Designing a minibinder against a gammaproteobacterial acyltransferase

This site on an acyltransferase from Gammaproteobacteria mixes aromatic and aliphatic side chains with charged and polar ones, spread over a helix, strands and loops. Covering nonpolar surface is generally favorable, but a polar group that loses its water needs a new partner. A binder has to balance the two while fitting the shape of the site.

The target sequence is: MSLDDDLLNAELGETNDVFRLSRVGELKLASYRMFAQAKKTIDIFSYDLDPRVLSDREIEQAVLTLVKRSRHSRVRMLVFETTALQGVDHRLISLLQSFSSYITLKVLSKNYQTIPFSFYLVDDAGLIYRSNHNELETQVFFNEKLKVKDYQKQFDEMWEQSRIASEFRTLGI

The starting binder, 67 residues long, is: MNLSPEERKYYKEIAEKATDLEKARQRYDEAKAAKGNASADDDALDAAGTEVLKAGIKLNRVVRSAQ

A model of the two together, with the target as the first chain:
């Protein structure tokens, strides 16, 4: 019985087990499994969209499937800065450029730069929480509606205060 | 060198909110350093993280009010 098997069987909105991860492969798998079950929204609060984890073919496909699911589907990515993303082939940035009506990238105010953690929210139940963006230690919750609601409120407040990363959107007017 | 009452209030609010954020970050670092694997340790870290987010939001709100 492996952590990988348990992650493969975890169901968004139903599985109450808490998963503790410490390796890139585990974080990729957990992110893929949770994103692939998204029906409405994926919100990503991250330092720089960590390419080791999020620039992944299966994660890209899961996000694509979500945005094609409904005209009301949304993916929001909130990062501290975009310098490391410029000139790099990040799969989620490529996807943003193709689906700008559904996927938005914003840059967080410098006032928030002391925040050491990052998290991903999926629908109303999924939380992936990385306690320090310089480390791999991560907790994964497939069914934590109260935590997700609280984090969603804070994410929405930060989102409203953040700027659109126009450097990746080359639309005219 | 005389600041208006409004300017003095603004800089005082900035200083207060920046201090709140720094203290919240310190409490988060302490909670993370003390964390074991128990559910109660997870809840304590979560609460400390939420306080960092709230403090950052409050500081940024004051900063934006000057723009």
């Amino acid at each position: 019985m492996s952590l990988d098997d348990d992650l493969l069987n975890a169901e968004l909105g139903e599985t109450n087990d808490v998963f503790r991860l410490s390796r890139v492969g585990e974080l990729k798998l957990a992110s893929y499994r949770m994103f692939a079950q998204a029906k409405k929204t994926i919100d990503i609060f991250s330092y720089d969209l960590d390419p080791r984890v999020l620039s992944d073919r299966e994660i890209e496909q899961a996000v694509l499937t979500l945005v094609k699911r409904s005209r009301h589907s949304r993916v929001r990515m909130l990062v501290f800065e975009t310098t490391a993303l410029q000139g790099v082939d990040h799969r989620l940035i490529s996807l943003l450029q193709s689906f700008s009506s559904y996927i938005t990238l914003k840059v967080l105010s410098k006032n928030y730069q002391t925040i050491p953690f990052s998290f991903y929210l999926v629908d109303d139940a999924g939380l992936i929480y990385r306690s320090n963006h310089n480390e791999l230690e991560t907790q994964v919750f497939f069914n934590e509606k109260l935590k997700v609601k609280d984090y969603q409120k804070q994410f929405d407040e930060m989102w409203e205060q953040s700027r659109i990363a126009s450097e990746f959107r080359t639309l005219g007017i | 060198m005389n600041l208006s009452p409004e300017e003095r209030k603004y800089y005082k609010e900035i200083a207060e909110k920046a201090t709140d954020l720094e203290k919240a970050r310190q409490r988060y670092d302490e909670a993370k350093a003390a964390k074991g694997n128990a559910s109660a340790d997870d809840d304590a870290l979560d609460a400390a993280g939420t306080e960092v987010l709230k403090a950052g939001i409050k500081l940024n709100r004051v900063v934006r009010s000057a723009q």

All structures and binding effects here are predictions, not measurements, and may be mistaken. Each variant is made from the best design so far, called the reference, and compared with it. Mutations are always in the binder, which meets the target through two helices and the loop between them.

Does the G49M variant weaken or strengthen the predicted association with the target? It weakens it greatly. G49, in the binder's second helix, only grazes the target's F117, and with methionine the binder can no longer be placed reliably. Glycine has no side chain, so it may let the helix lie closer than methionine allows.

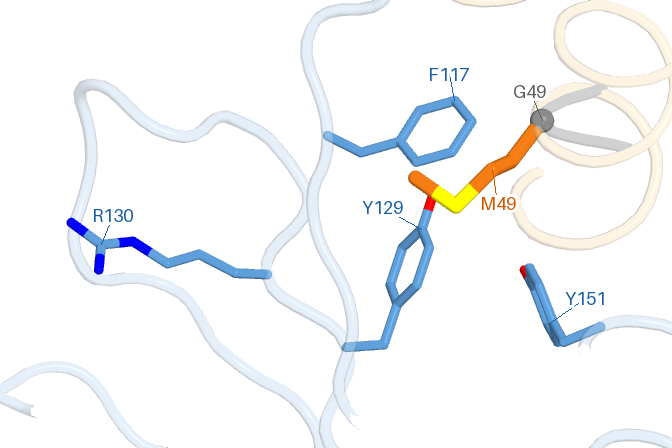
G49M is overlaid on the reference pose, with the old residue gray, the new one orange and target F117, Y129 and Y151 blue. Throughout, dashed lines are the polar contacts of just the one model drawn; the text follows the consensus of the predictions, so the two can differ.

What is the expected affinity change for I57R? A large decrease. In the second helix, I57 nestles among target Y112, Q154, E157 and M158. Arginine could in principle pair with E157, but no dependable binding geometry emerges. A long, charged side chain probably fits poorly where isoleucine supplies compact nonpolar contact.

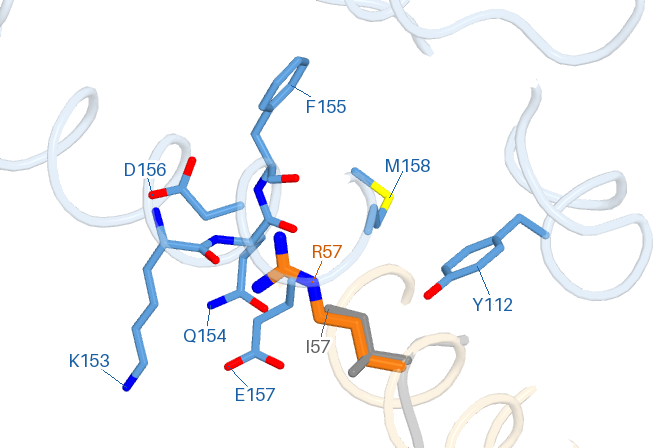
I57R is overlaid on the reference pose beside target Y112, Q154, E157 and M158.

How does L59I change predicted affinity? It lowers it. L59, late in the second helix, rests against the target's loop residue N111. Isoleucine branches nearer the backbone and suits helices somewhat less, but the variant's placement is uncertain and the contacts do not settle the cause.

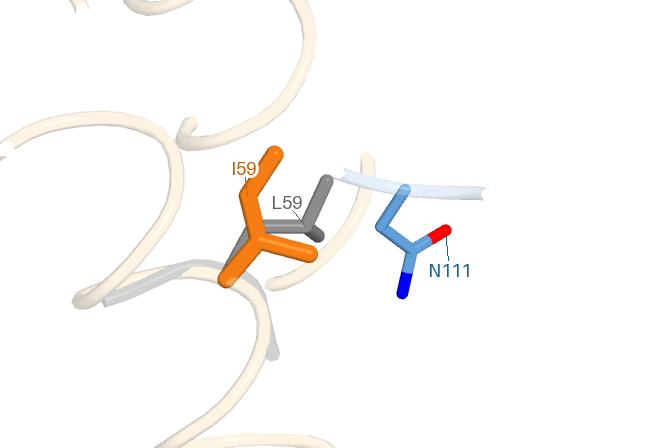
L59I is shown next to target N111.

Gain, loss or no change from N60L? A loss in predicted binding. From the second helix, N60 hydrogen-bonds to target S109, N111 and Q161 and lies against Y112. Leucine is similar in size, but its side chain cannot form these bonds, which may be why the variant has no well-defined position on the target.

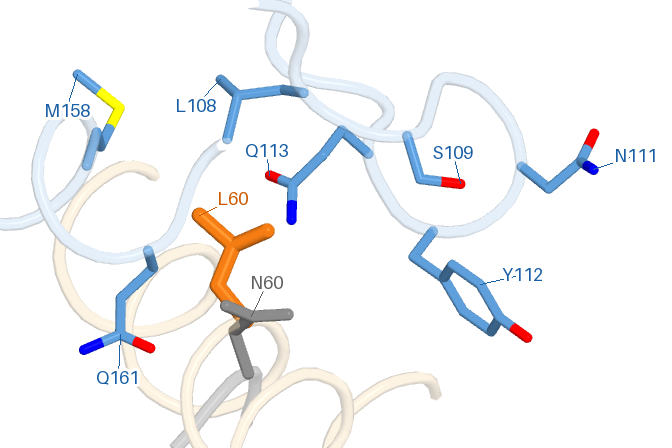
N60L is shown among target S109, N111, Y112 and Q161.

Is G49I predicted to weaken or strengthen the association? To weaken it greatly. A bulky, branched side chain replaces the glycine that skims target F117, and the modelled complex becomes unreliable. As with methionine, lack of room is a likely reason.

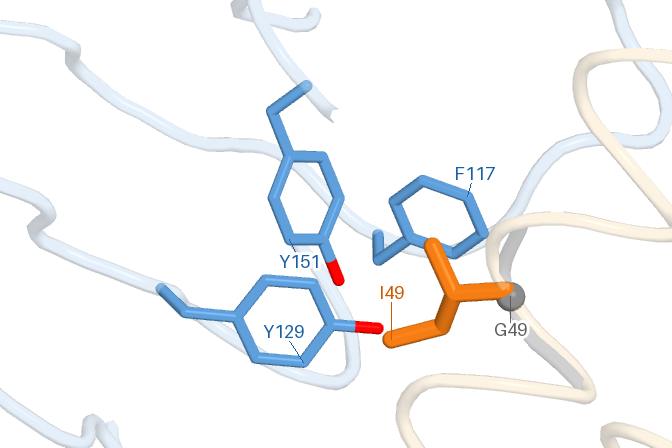
G49I is overlaid on the reference pose near target F117, Y129 and Y151.

What affinity change is expected for L21K/N37M/A38L? A large decrease. L21, in the first helix, leans on target T114. In the binder's loop, the N37 backbone hydrogen-bonds to target R20, which A38 just brushes. The variant adds charge at the helix contact and nonpolar bulk in the loop. It yields no trustworthy arrangement, and the blame cannot be assigned to one mutation.

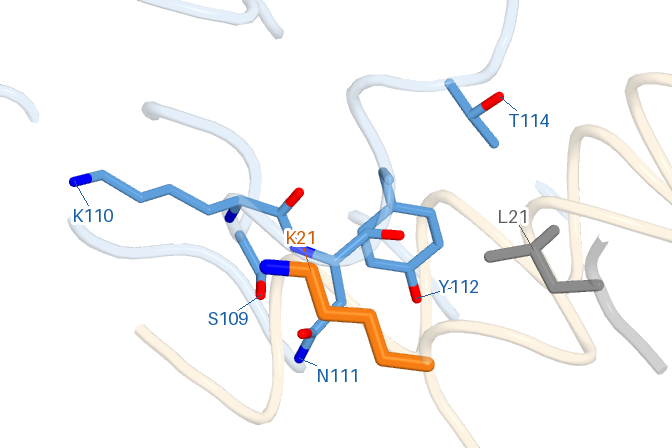
L21K is overlaid on the reference pose near target N111, Y112 and T114.

How does R64G change predicted affinity? It raises it, and this variant becomes the reference. R64, near the end of the second helix, touches target Q161 and hydrogen-bonds to its backbone, whereas glycine makes no lasting contact. Elsewhere, binder N37 settles against target R20 and binder L45 against target Y129. A small shift in seating may be responsible, since the local contacts do not explain the gain.

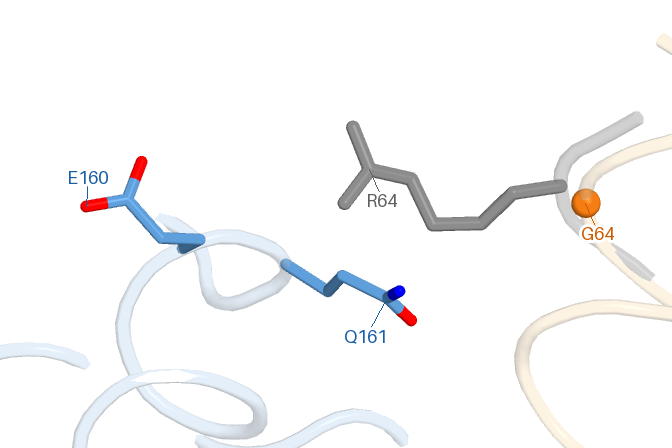
R64G is shown beside target E160 and Q161.

Gain, loss or no change from G49F? A large predicted loss. In the current reference, G49 lightly touches target F117 and Y129. An aromatic ring might seem a natural partner for them, but the binder finds no convincing fit. Flexible, branched and aromatic replacements all fare alike, suggesting that the gap is too narrow for them.

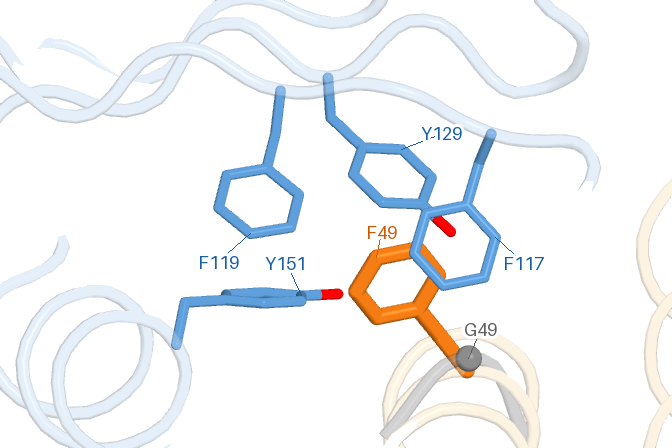
G49F is overlaid on the reference pose among target F117, F119, Y129 and Y151.

Does K35E/L53M/K54F weaken or strengthen the modelled association? It weakens it greatly. The binder's loop residue K35 sits near the similarly charged target R20, so glutamate looks reasonable there. In the second helix, however, L53 fits among target F117, F119, Y151, Q154 and M158, and K54 lies along target Q154. Disturbing that packing could outweigh any charge benefit, but the variant's structure is uncertain and no mutation is tested alone.

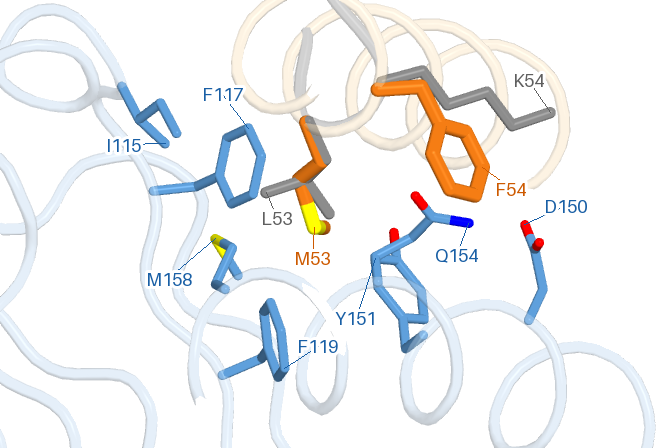
L53M and K54F are overlaid on the reference pose near target F117, F119, Y151, Q154 and M158.

What is the expected affinity change for D42R? A large decrease. D42, early in the second helix, forms a salt bridge with target R20 and a hydrogen bond with target Q139. With arginine, no clear binding mode is found, plausibly because a larger, positive side chain now faces the positive R20.

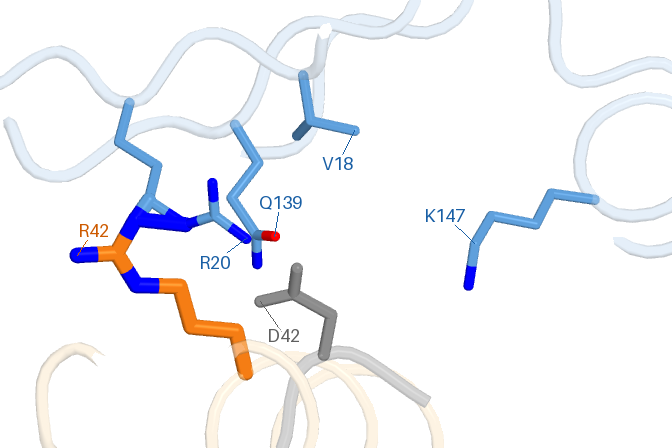
D42R is shown with target V18, R20, Q139 and K147.

How does D46L change predicted affinity? It raises it greatly, and the mutation joins R64G in the reference. D46, in the second helix, contacts target K147 and Y151 and hydrogen-bonds to the latter. Leucine keeps both neighbors, bonds to Y151 through its backbone, and also reaches target Y129 and F141. Despite the nearby lysine, this aromatic patch appears to suit a hydrocarbon better than a carboxylate that must shed water. Binder D42 also gains contact with target F141, binder L53 with target I115, and the binder's T50 backbone with target Y151.

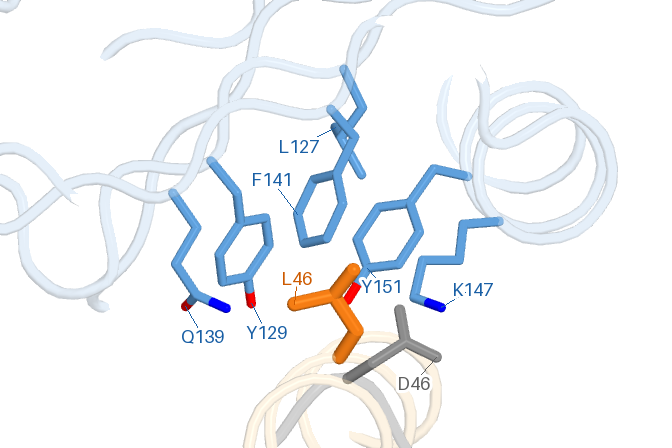
D46L is shown among target Y129, F141, K147 and Y151.

Gain, loss or no change from T50V/V63I/G64R? A predicted gain, and all three second-helix mutations are carried forward. Valine keeps the backbone hydrogen bond from position 50 to target Y151 and, with a methyl in place of threonine's hydroxyl, adds packing against Y151 and Q154. I63 touches target N111 as V63 did, while the restored R64 only skims target S109. Binder L21 gains contact with target Y112 and the I57 backbone bonds to target Q161, though binder L59 leaves N111. The valine's packing is a plausible contributor, but its effect is not isolated.

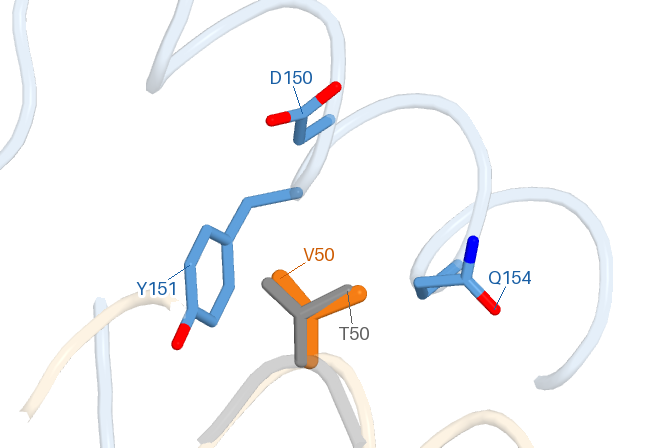
T50V is shown beside target D150, Y151 and Q154.

Does L53V weaken or strengthen the predicted association? It weakens it. The shorter valine still meets target F117, Q154 and M158 but no longer reaches I115, F119 or Y151. Binder L21 and I57 lose contacts too. Leucine's length seems necessary to fill this largely nonpolar hollow.

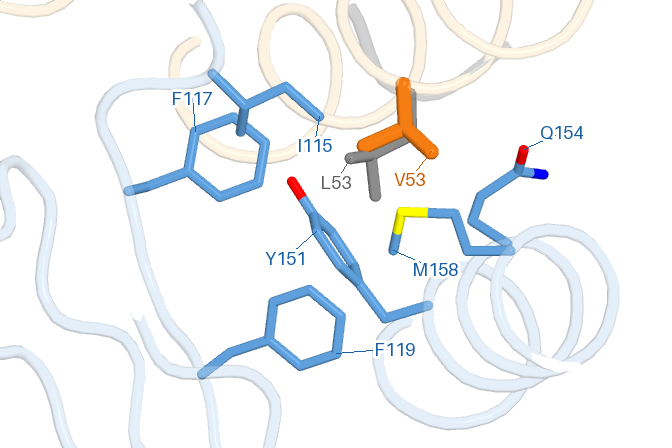
L53V is shown among target I115, F117, F119, Y151, Q154 and M158.

What affinity change is expected for Y28M/D42S/R61Y? A large decrease. In the first helix, methionine retains Y28's contact with target P116 and F117 but loses its hydrogen bonds to target Y129 and the S131 backbone. S42 hydrogen-bonds to target R20 and Q139 but cannot form a salt bridge. In the second helix, Y61 gives up R61's salt bridge with target E157 and finds no stable partner. Binder L21 also loses its contacts, and binder D43 approaches the similarly charged target E144. The lost polar pairings probably matter, though their individual shares are unknown.

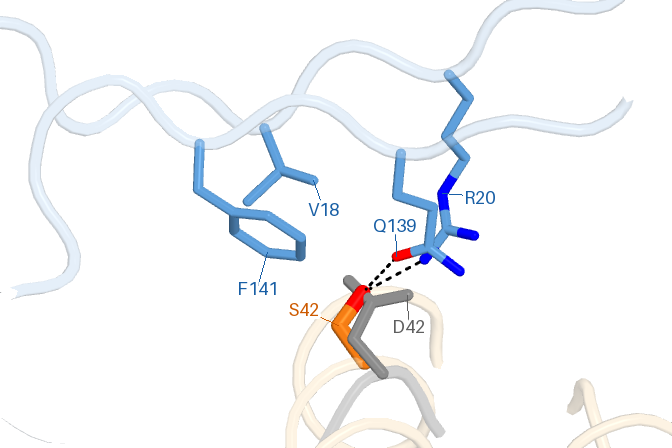
D42S is shown with target V18, R20, Q139 and F141.

How does L46M/I57E/R64H change predicted affinity? It lowers it greatly, and the binder is modelled in a different position. M46 lies against the target's K28, L29, Y32 and E58, having left the aromatic patch that held leucine, while E57 and H64 make no persistent contact. Charge at position 57 is a suspect, given I57R, but the other mutations may contribute.

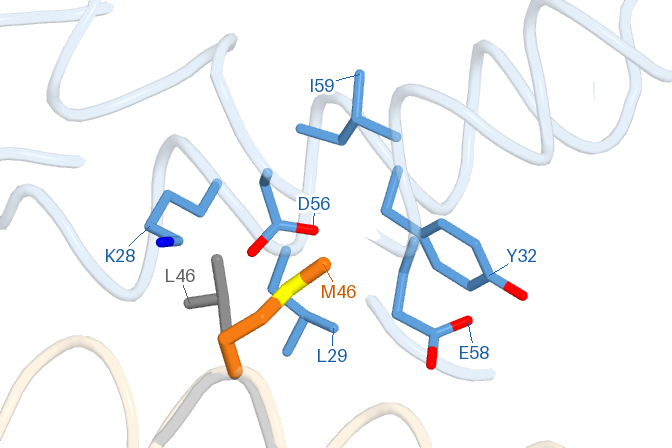
L46M is shown with the reference binder overlaid on the variant's pose, near target K28, L29, Y32 and E58.

Gain, loss or no change from V52L? No predicted change to speak of, so the reference keeps valine. Either side chain at this second-helix position rests on target I115 and F117, and the extra carbon brings no new partner.

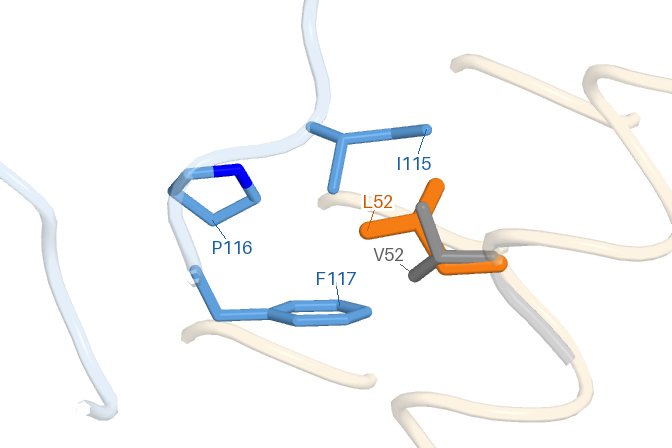
V52L is shown beside target I115, P116 and F117.

The best design overall is D46L/T50V/V63I relative to the start, with position 64 back at arginine. It is predicted to bind far better than the starting binder, and its interface is modelled with confidence.

Its sequence is: MNLSPEERKYYKEIAEKATDLEKARQRYDEAKAAKGNASADDDALLAAGVEVLKAGIKLNRVIRSAQ

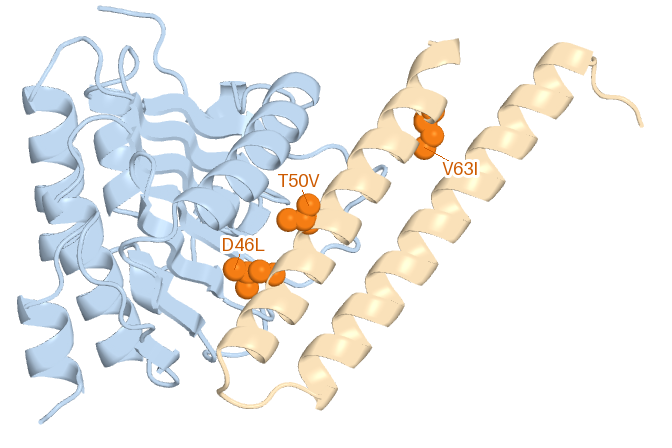
The whole final complex shows the target in pale blue, the binder in pale orange and the side chains changed from the start as orange spheres.

The predictions favor a binder whose second helix presents a closely fitted nonpolar face. That means leucine at 46 against target Y129, F141 and Y151, leucine at 53 reaching target F117, F119 and M158, and isoleucine at 57 beside target Y112. Glycine is preferred at 49 over every larger residue tried. Valine at 50 and isoleucine at 63 are supported only as part of a combination, position 52 accepts valine or leucine, and position 64 need not contact the target.

Around this face, the favored designs keep matched polar groups: D42 for target R20 and Q139, and N60 for target S109, N111 and Q161. Y28's hydrogen bonds and R61's salt bridge also look worth keeping, though the evidence is less direct. The predictions argue against bulk at 49, a shorter side chain at 53, charge at 57, positive charge at 42, isoleucine at 59 and a nonpolar replacement at 60.